Substitutions in a minibinder against a plant C2 domain-containing protein

The binder covered one face and an exposed edge of a β-sheet in a C2 domain-containing protein from flowering plants (Mesangiospermae). The structures and outcomes described here were computed and, however plausible, have not been tested by experiment.

Target: MEGRRRRRRDRSEKMMQDKLASLEITVLSAEDLTHSRRPVKKNAFVIVRTGSRTHASTSPHTDGGSFPRWNQKLRLSLPRSSRSIAVEVRCKTGPDERVLGEVSIPVSEFYGSELRLPSDYLHFLSYRLRDRRGERNGIINLSIRAHGVQVSVHRPAPAPAFYSRAPGRPDSAGVAVGIPMPSYRYTA

Starting binder: MLSDEELDELALKLAKKLKEKFGINKLKFLPFIIDKDIVRIRIKDDDNGSPVIEFEIDIEELKELVK

In silico complex, binder last:
């Protein structure tokens, strides 16, 4: 009567059944890319990593300069263990590759029941890139759709939609004083 | 219903208008969320900061706004 132990071992080895999602990531464009404070001339490309062994990259943009526009869709698995995805922009100069900048995007920005969004929601994300010294270098624009919804961790998604959505969320909203009160319809 | 390409184009146009309104250096992070009928827009000051402002707008109103 030893069959029970084998199921435990199988569960560990089959944790791929607990893969969180499949991601469709469209790498749209980057802005204001520099290398050694000079505008990047060409051959910028983007690497996206969702785990230690899961990554994909765009083609180099041969002539986009400092404002490349790829419009390239990448498909990646999102492992259950991943709390963020890494986006790194490089340029290729002959045999050399230079890291121009990177950003780590929390998975919670585009996935999870805390968002209270349809499973097929298309997220647009625009993030500042930082170089190896932590200095700002450009912006990356991308969109993400996740398929294969997984349950969030143990919480029943406590009303997250309105915490920060309450117009005038104290400190966060205070920082945005540069944006006038919108005339749009509100939701909360 | 808009395609992914059309939604991406709308998002980029909105980002451009927001950068123009507030200056390029002020709008360095513009994460926002797009849906079929309602676009939720979330603007951040830094890569890892809380949203500076968040609002929702009807997709048809967004199209008019970014024309």
């Amino acid at each position: 009567m030893e069959g029970r132990r084998r199921r435990r071992r199988d569960r560990s080895e089959k944790m791929m059944q607990d893969k969180l999602a499949s991601l469709e990531i469209t790498v749209l464009s980057a802005e204001d890319l520099t290398h050694s404070r000079r505008p990047v001339k060409k051959n910028a490309f983007v690497i996206v990593r969702t785990g230690s062994r899961t990554h994909a990259s765009t083609s180099p943009h041969t002539d986009g300069g400092s404002f490349p526009r790829w419009n390239q869709k990448l498909r990646l698995s999102l492992p259950r263990s991943s709390r963020s995805i890494a986006v790194e922009v490089r340029c290729k100069t002959g045999p050399d590759e230079r890291v121009l900048g990177e950003v780590s995007i929390p998975v919670s920005e585009f996935y999870g029941s805390e968002l209270r969004l349809p499973s097929d929601y298309l997220h647009f994300l625009s993030y500042r890139l930082r170089d190896r010294r932590g200095e700002r270098n450009g912006i990356i624009n991308l969109s993400i759709r996740a398929h294969g919804v997984q349950v969030s961790v143990h919480r029943p998604a406590p009303a997250p939609a309105f915490y920060s959505r309450a117009p005038g969320r104290p400190d966060s909203a205070g920082v945005a004083v540069g944006i006038p009160m919108p005339s749009y319809r509100y939701t909360a | 219903m808009l395609s992914d390409e059309e939604l991406d184009e709308l998002a980029l146009k909105l980002a451009k208008k927001l950068k123009e309104k507030f200056g390029i250096n002020k709008l360095k992070f513009l994460p926002f969320i797009i849906d079929k009928d309602i676009v939720r827009i979330r603007i951040k000051d830094d890569d890892n900061g809380s949203p500076v402002i968040e609002f929702e707008i009807d997709i048809e109103e967004l199209k008019e706004l970014v024309k």

The binder's first helix lay across target L28, L122 and F124, while its first strand paired with the target strand carrying F124 and S126. Charged target residues, including E31, E109, R130, R136 and R145, ringed the site. Each trial was compared with the parent, the best design up to that point.

Trial 1. K19E/D47L was predicted to destabilize the complex severely. Binder K19 had formed a salt bridge with target E31, and binder D47 another with target R130. Reversing one charge and removing the other plausibly cost both, but the variant had no reliable pose to inspect. The starting design remained the parent.

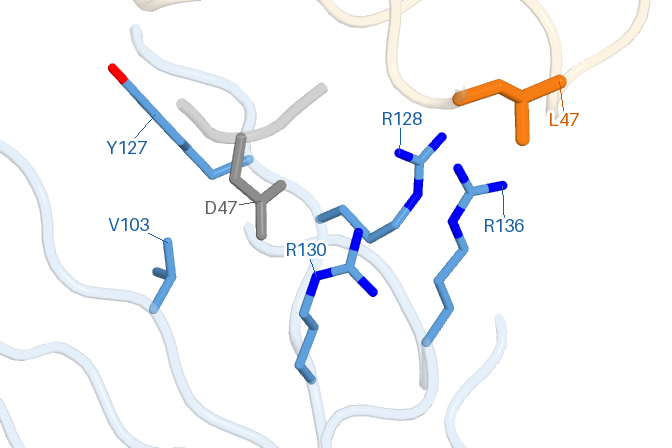
D47L overlaid on the parent's pose near target R128, R130 and R136, with the old side chain gray, the new one orange and target residues blue. The close-ups each come from a single predicted structure, whose polar contacts are dashed; the text follows the consensus of the predictions, so the two can differ.

Trial 2. F29E/D45M was also predicted to be strongly destabilizing, and was dropped. Binder F29 had rested against target S126 and Y127, whereas binder D45 had no consistent partner. A glutamate may suit that spot poorly, but with no dependable pose the cause stayed open.

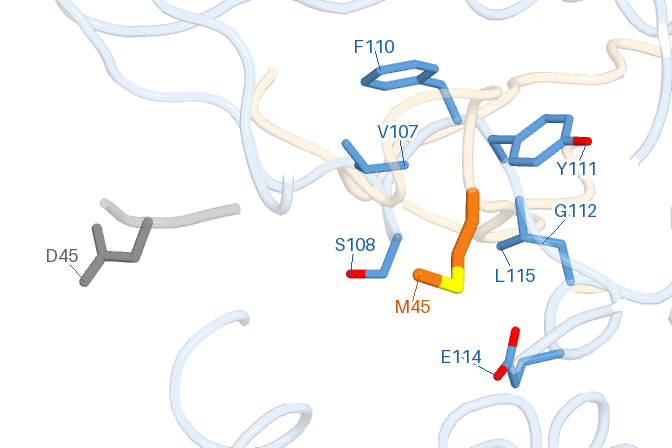
D45M overlaid on the parent's pose, with target S108, F110, Y111 and L115.

Trial 3. K19R/K28D/F29S was predicted to stabilize the complex greatly and became the parent. As the binder shifted, its R19 gave up the lysine's bridge to target E31, hydrogen-bonded to the side chain and backbone of target S126 and lay against I139. Binder K28 had only grazed the target, but D28 paired backbones with target R128 and formed salt bridges with R128 and R130, so an acid seemed better matched to this basic patch. Binder S29 still touched target Y127, showing that the ring was dispensable in this combination.

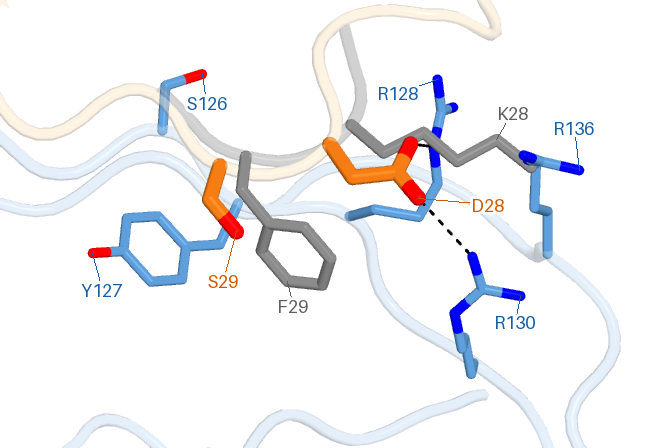
K28D and F29S, with the old binder overlaid on the new pose, beside target Y127, R128 and R130.

Trial 4. A large predicted destabilization followed R19F/I34L, which was discarded. Phenylalanine could not supply binder R19's hydrogen bonds to target S126. Leucine removed the β-branching, generally favorable in strands, where binder I34 had paired with and leaned on target L122. Either could have mattered, and no trustworthy pose emerged.

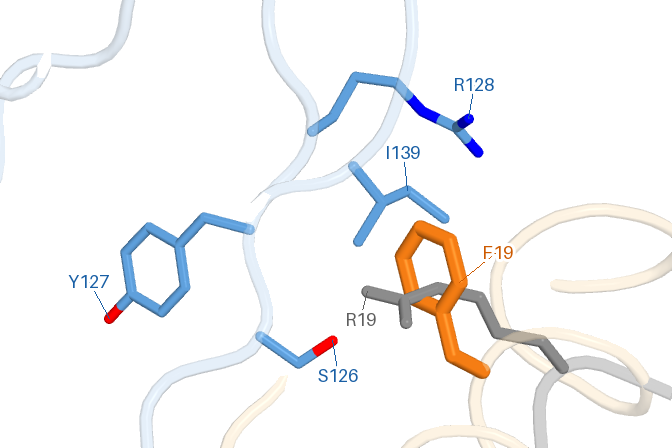
R19F overlaid on the parent's pose, with target S126, R128 and I139.

Trial 5. L30F/R40N/R42K was predicted to destabilize the complex markedly, so the parent stood. Binder F30 kept the backbone bond to target S126 and added side-chain contact, while binder positions 40 and 42 scarcely reached the target before or after. The binder moved, however, and its loop residues I24 and N25 lost contacts with target R128 and R136, perhaps a consequence of accommodating the ring.

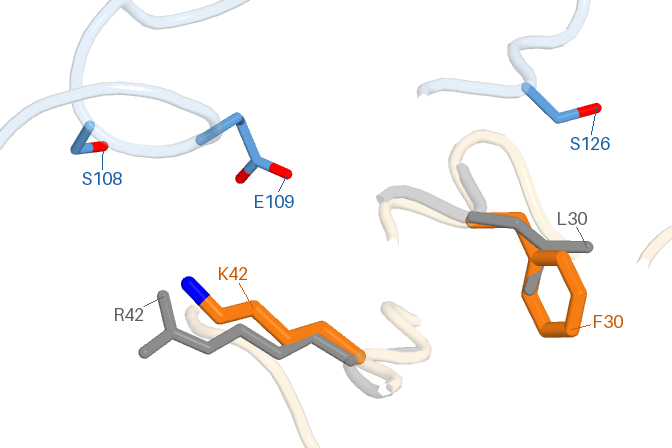
R42K and L30F, with the old binder overlaid on the new pose, near target S108, E109 and S126.

Trial 6. L30I/P31A/S50K was predicted to stabilize the complex, and all three substitutions were carried forward. Binder I30 retained the backbone bond to target S126, A31 only brushed the Y127 that proline had contacted, and position 50 made no lasting contact. Binder N25 gained a hydrogen bond to target R128 and D46 a bridge to R136, although D28 lost its bridge to R128. Adding a β-branched residue and removing a proline may have regularized the pairing strand.

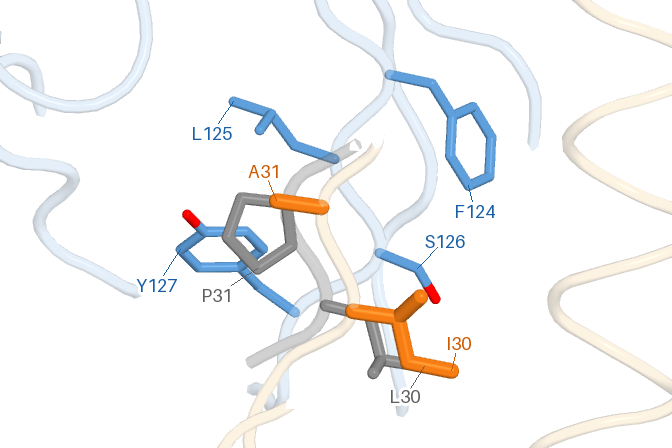
L30I and P31A alongside target F124, L125, S126 and Y127.

Trial 7. With D4S/L12Q/I34V, the complex was predicted to be destabilized, and the parent was kept. Binder S4 lost the salt bridge to target R145, and V34 kept its backbone bond to target L122 but no longer packed against it. Binder Q12 found a hydrogen bond to target S29, yet placed a polar amide on target L28 and F124. Each was a plausible cost.

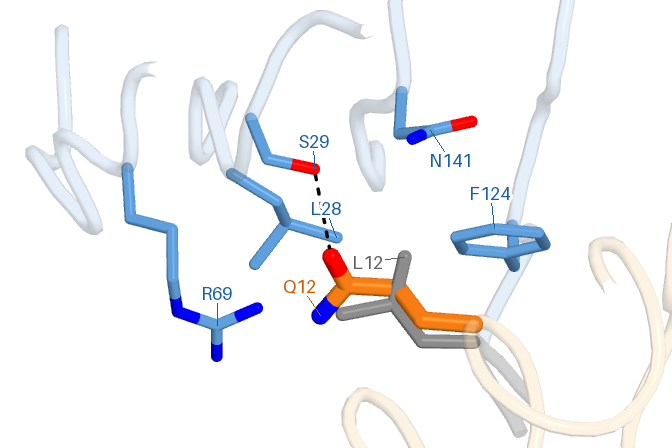
L12Q among target L28, S29, F124 and N141.

Trial 8. F32W/D35W/D46E was predicted to destabilize the complex substantially and went no further. Binder W32 preserved both backbone pairing and packing with target F124, and W35 added a hydrogen bond to target Y121. Binder E46 bridged target R130 and R136 but lost R128, as did binder N25. The bulky tryptophans may have displaced the strand, though these modest contact changes hardly explained so large an effect.

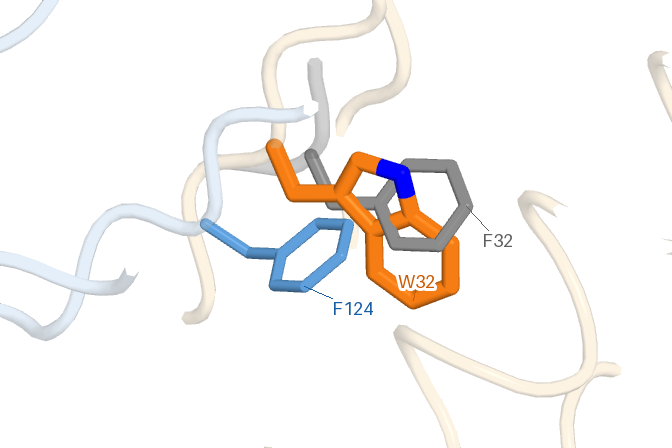
F32W against target F124.

Trial 9. The prediction for L27F/F32H/K44R was a steep loss of stability, leaving the parent in place. Binder position 27 still only skimmed target R128, R44 kept the bridge to target E109, and H32 paired and packed with target F124 as before. The contacts offered no explanation, although a polar imidazole may be a poorer partner for F124 than a phenyl ring.

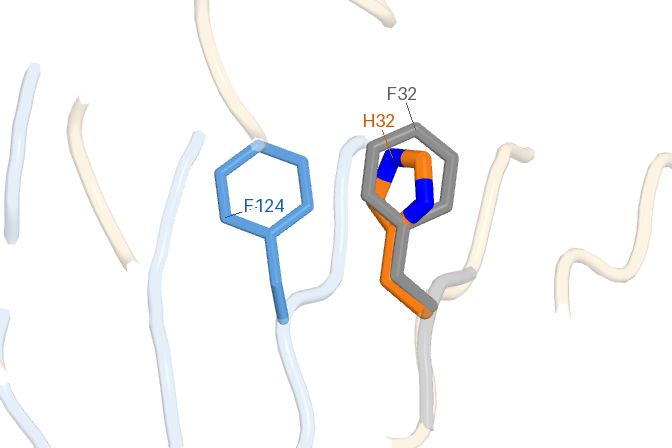
F32H beside target F124, with the old binder overlaid on the new pose.

Trial 10. N25Y/N48P was predicted to stabilize the complex and gave the next parent. Binder N25 had offered a hydrogen bond to target R128. The tyrosine spread over target D32, R128, R136, G138 and I139, hydrogen-bonding to D32 and the G138 backbone, and binder I24 settled onto target D32 and I139. A ring with a polar tip seemed suited to this mixed surface, but binder P48, without touching the target, may have contributed by stiffening its loop.

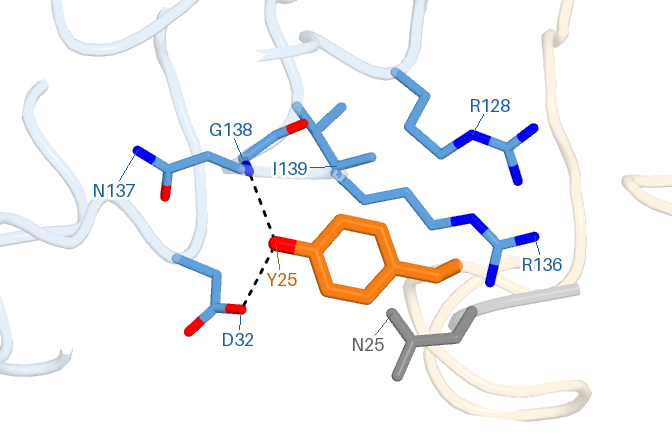
N25Y amid target D32, R128, R136, G138 and I139.

Trial 11. Conservative as it looked, I24L/V52I was predicted to destabilize the complex and was not retained. Binder L24 lost the isoleucine's contacts with target D32 and I139, and the neighboring Y25 came away from target D32 and R128. Binder position 52 stayed off the interface, so side-chain shape at 24 was the likelier cause.

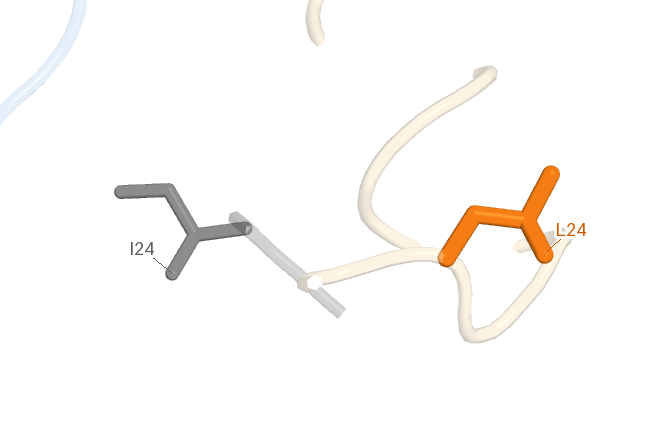
I24L, with the old binder overlaid on the new pose and no target residue near enough to draw.

Trial 12. Y25E/I30W/F32I was predicted to cause a major destabilization, and the parent was unchanged. Of the tyrosine's network, binder E25 offered just a backbone bond to target R136 in its place. Binder W30 added contacts with target S126 and I32 still met target F124, but binder R19 lost its bond to the S126 backbone. As in trial 5, a ring at position 30 accompanied a shifted pose.

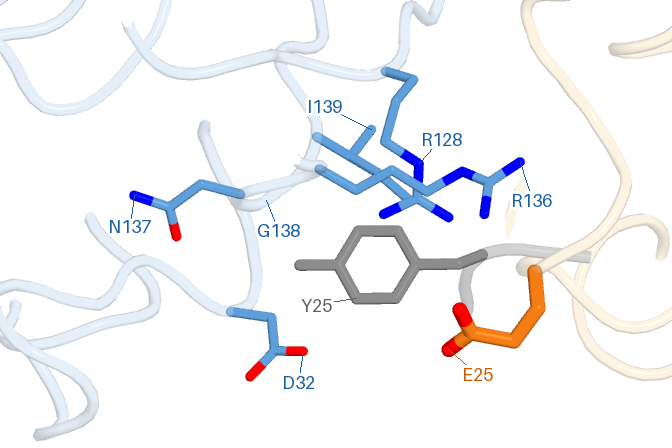
Y25E near target D32, R128, R136 and I139.

Trial 13. D8N/Y25N/I33E left predicted stability about the same and was not adopted. Binder N8 kept the contacts with target L28 and S143, and E33 still lay against target Y121 and H123. The restored binder N25 hydrogen-bonded to target R128 and R136, while binder D46 regained target R130. These polar contacts may have offset the lost packing, so tyrosine was apparently not essential.

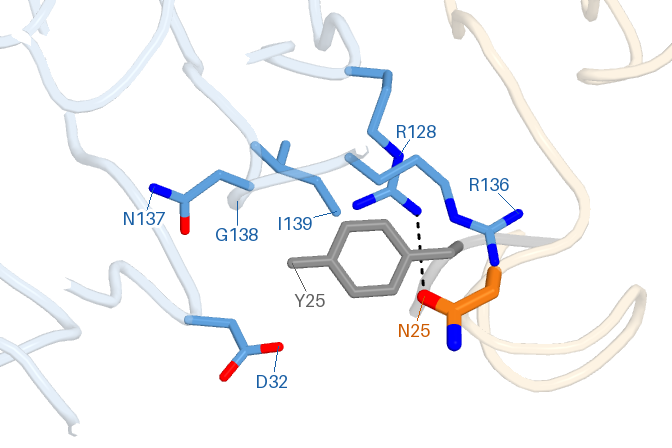
Y25N with target D32, R128, R136 and I139.

Trial 14. For D4E/D28S/E54N, no appreciable change in stability was predicted, and the parent stayed. Binder E4 held the bridge to target R145 and added one to K73, and binder N54 made a backbone bond to target S183. Binder S28 lost the salt bridge with target R128 but kept the backbone pairing, suggesting that this charge was either dispensable or compensated.

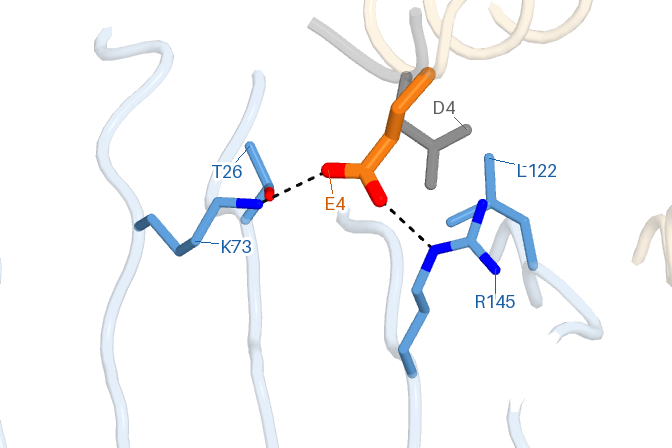
D4E with target K73, L122 and R145.

Trial 15. L12F/D35E was predicted neither to stabilize nor to destabilize the complex noticeably, and was set aside. Binder F12 covered target F124 and N141 as leucine had, and E35 reproduced the aspartate's contacts with target Y121. Binder K16 gained a bridge to target E31 while I34 lost its packing on target L122. Position 12 seemed to accept either hydrophobic residue.

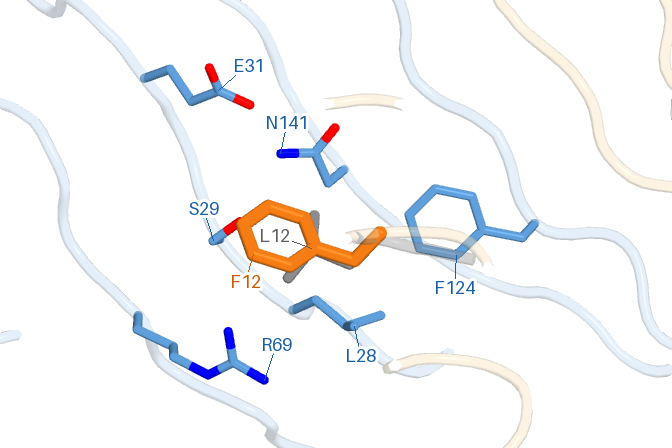
L12F near target L28, F124 and N141, with the old binder overlaid on the new pose.

Trial 16. E9F/A31K/I33M made little difference to predicted stability and did not replace the parent. Binder K31 reached target L125 and the E109 backbone, M33 took over the packing on target Y121 and H123, and F9 made only glancing contact. The gains were perhaps balanced by binder I34 slipping off the target L122 side chain.

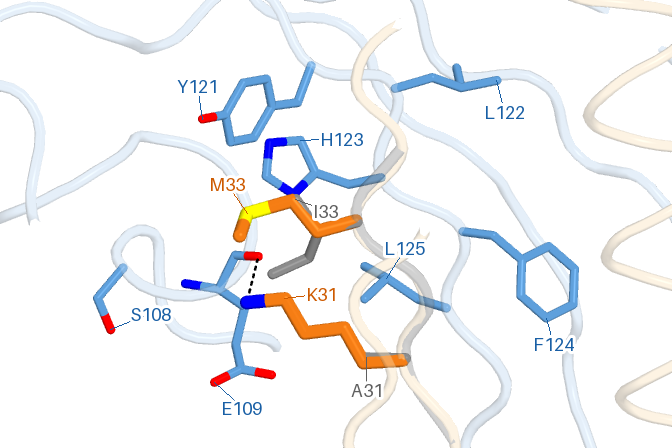
I33M and A31K, with the old binder overlaid on the new pose, beside target E109, Y121, H123 and L125.

Trial 17. Y25V/I30Y/D46E was predicted to destabilize the complex sharply and was rejected. Binder V25 hardly reached target R128 and R136, although E46 kept the bridge to R136. Binder Y30 bonded to target S126, but the pose shifted and binder R19 again lost the S126 backbone. Both the stripped loop contacts and the ring were plausible causes.

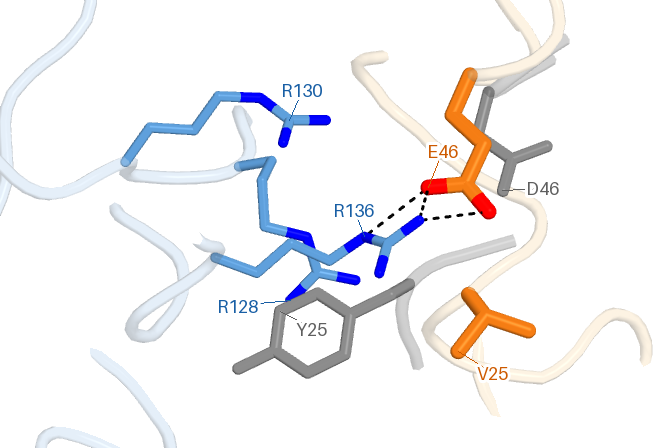
Y25V and D46E near target R128, R130 and R136, with the old binder overlaid on the new pose.

The best design came from trial 10. It carried K19R/N25Y/K28D/F29S/L30I/P31A/N48P/S50K and was predicted, with a confidently modelled interface, to form a far more stable complex than the start.

Final binder: MLSDEELDELALKLAKKLREKFGIYKLDSIAFIIDKDIVRIRIKDDDPGKPVIEFEIDIEELKELVK

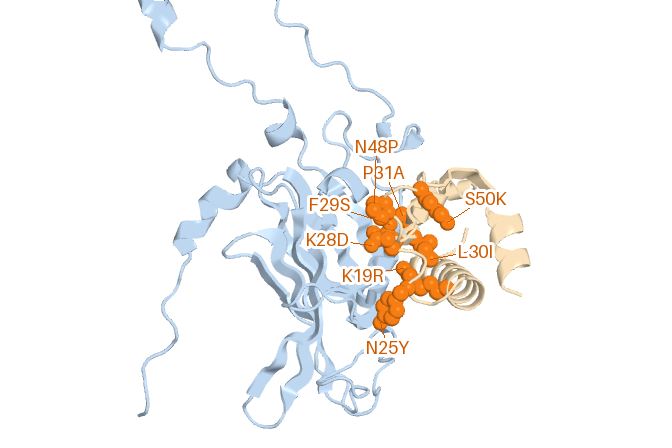
The final complex, with the target pale blue, the binder pale orange and substituted side chains as orange spheres.

Because substitutions always came in groups, the preferences at single positions remain inferences. The predictions favored a binder strand pairing through positions 28, 30, 32 and 34 with target R128, S126, F124 and L122, with an aliphatic residue at 30, phenylalanine at 32 and isoleucine at 34. On the binder helix, they favored a hydrophobic residue at 12 over target F124, an acid at 4 facing target R145, and arginine at 19 bonding to target S126. The basic patch around target R128 and R136 was best met by binder I24, tyrosine or asparagine at 25, aspartate or serine at 28, and D46. Binder positions 8, 31, 33 and 35 allowed some latitude. The changes to avoid, each seen only in variants predicted to be much less stable, were aromatic rings at 30, replacement of F32, glutamate or phenylalanine at 19, glutamate or valine at 25, and glutamate at 46.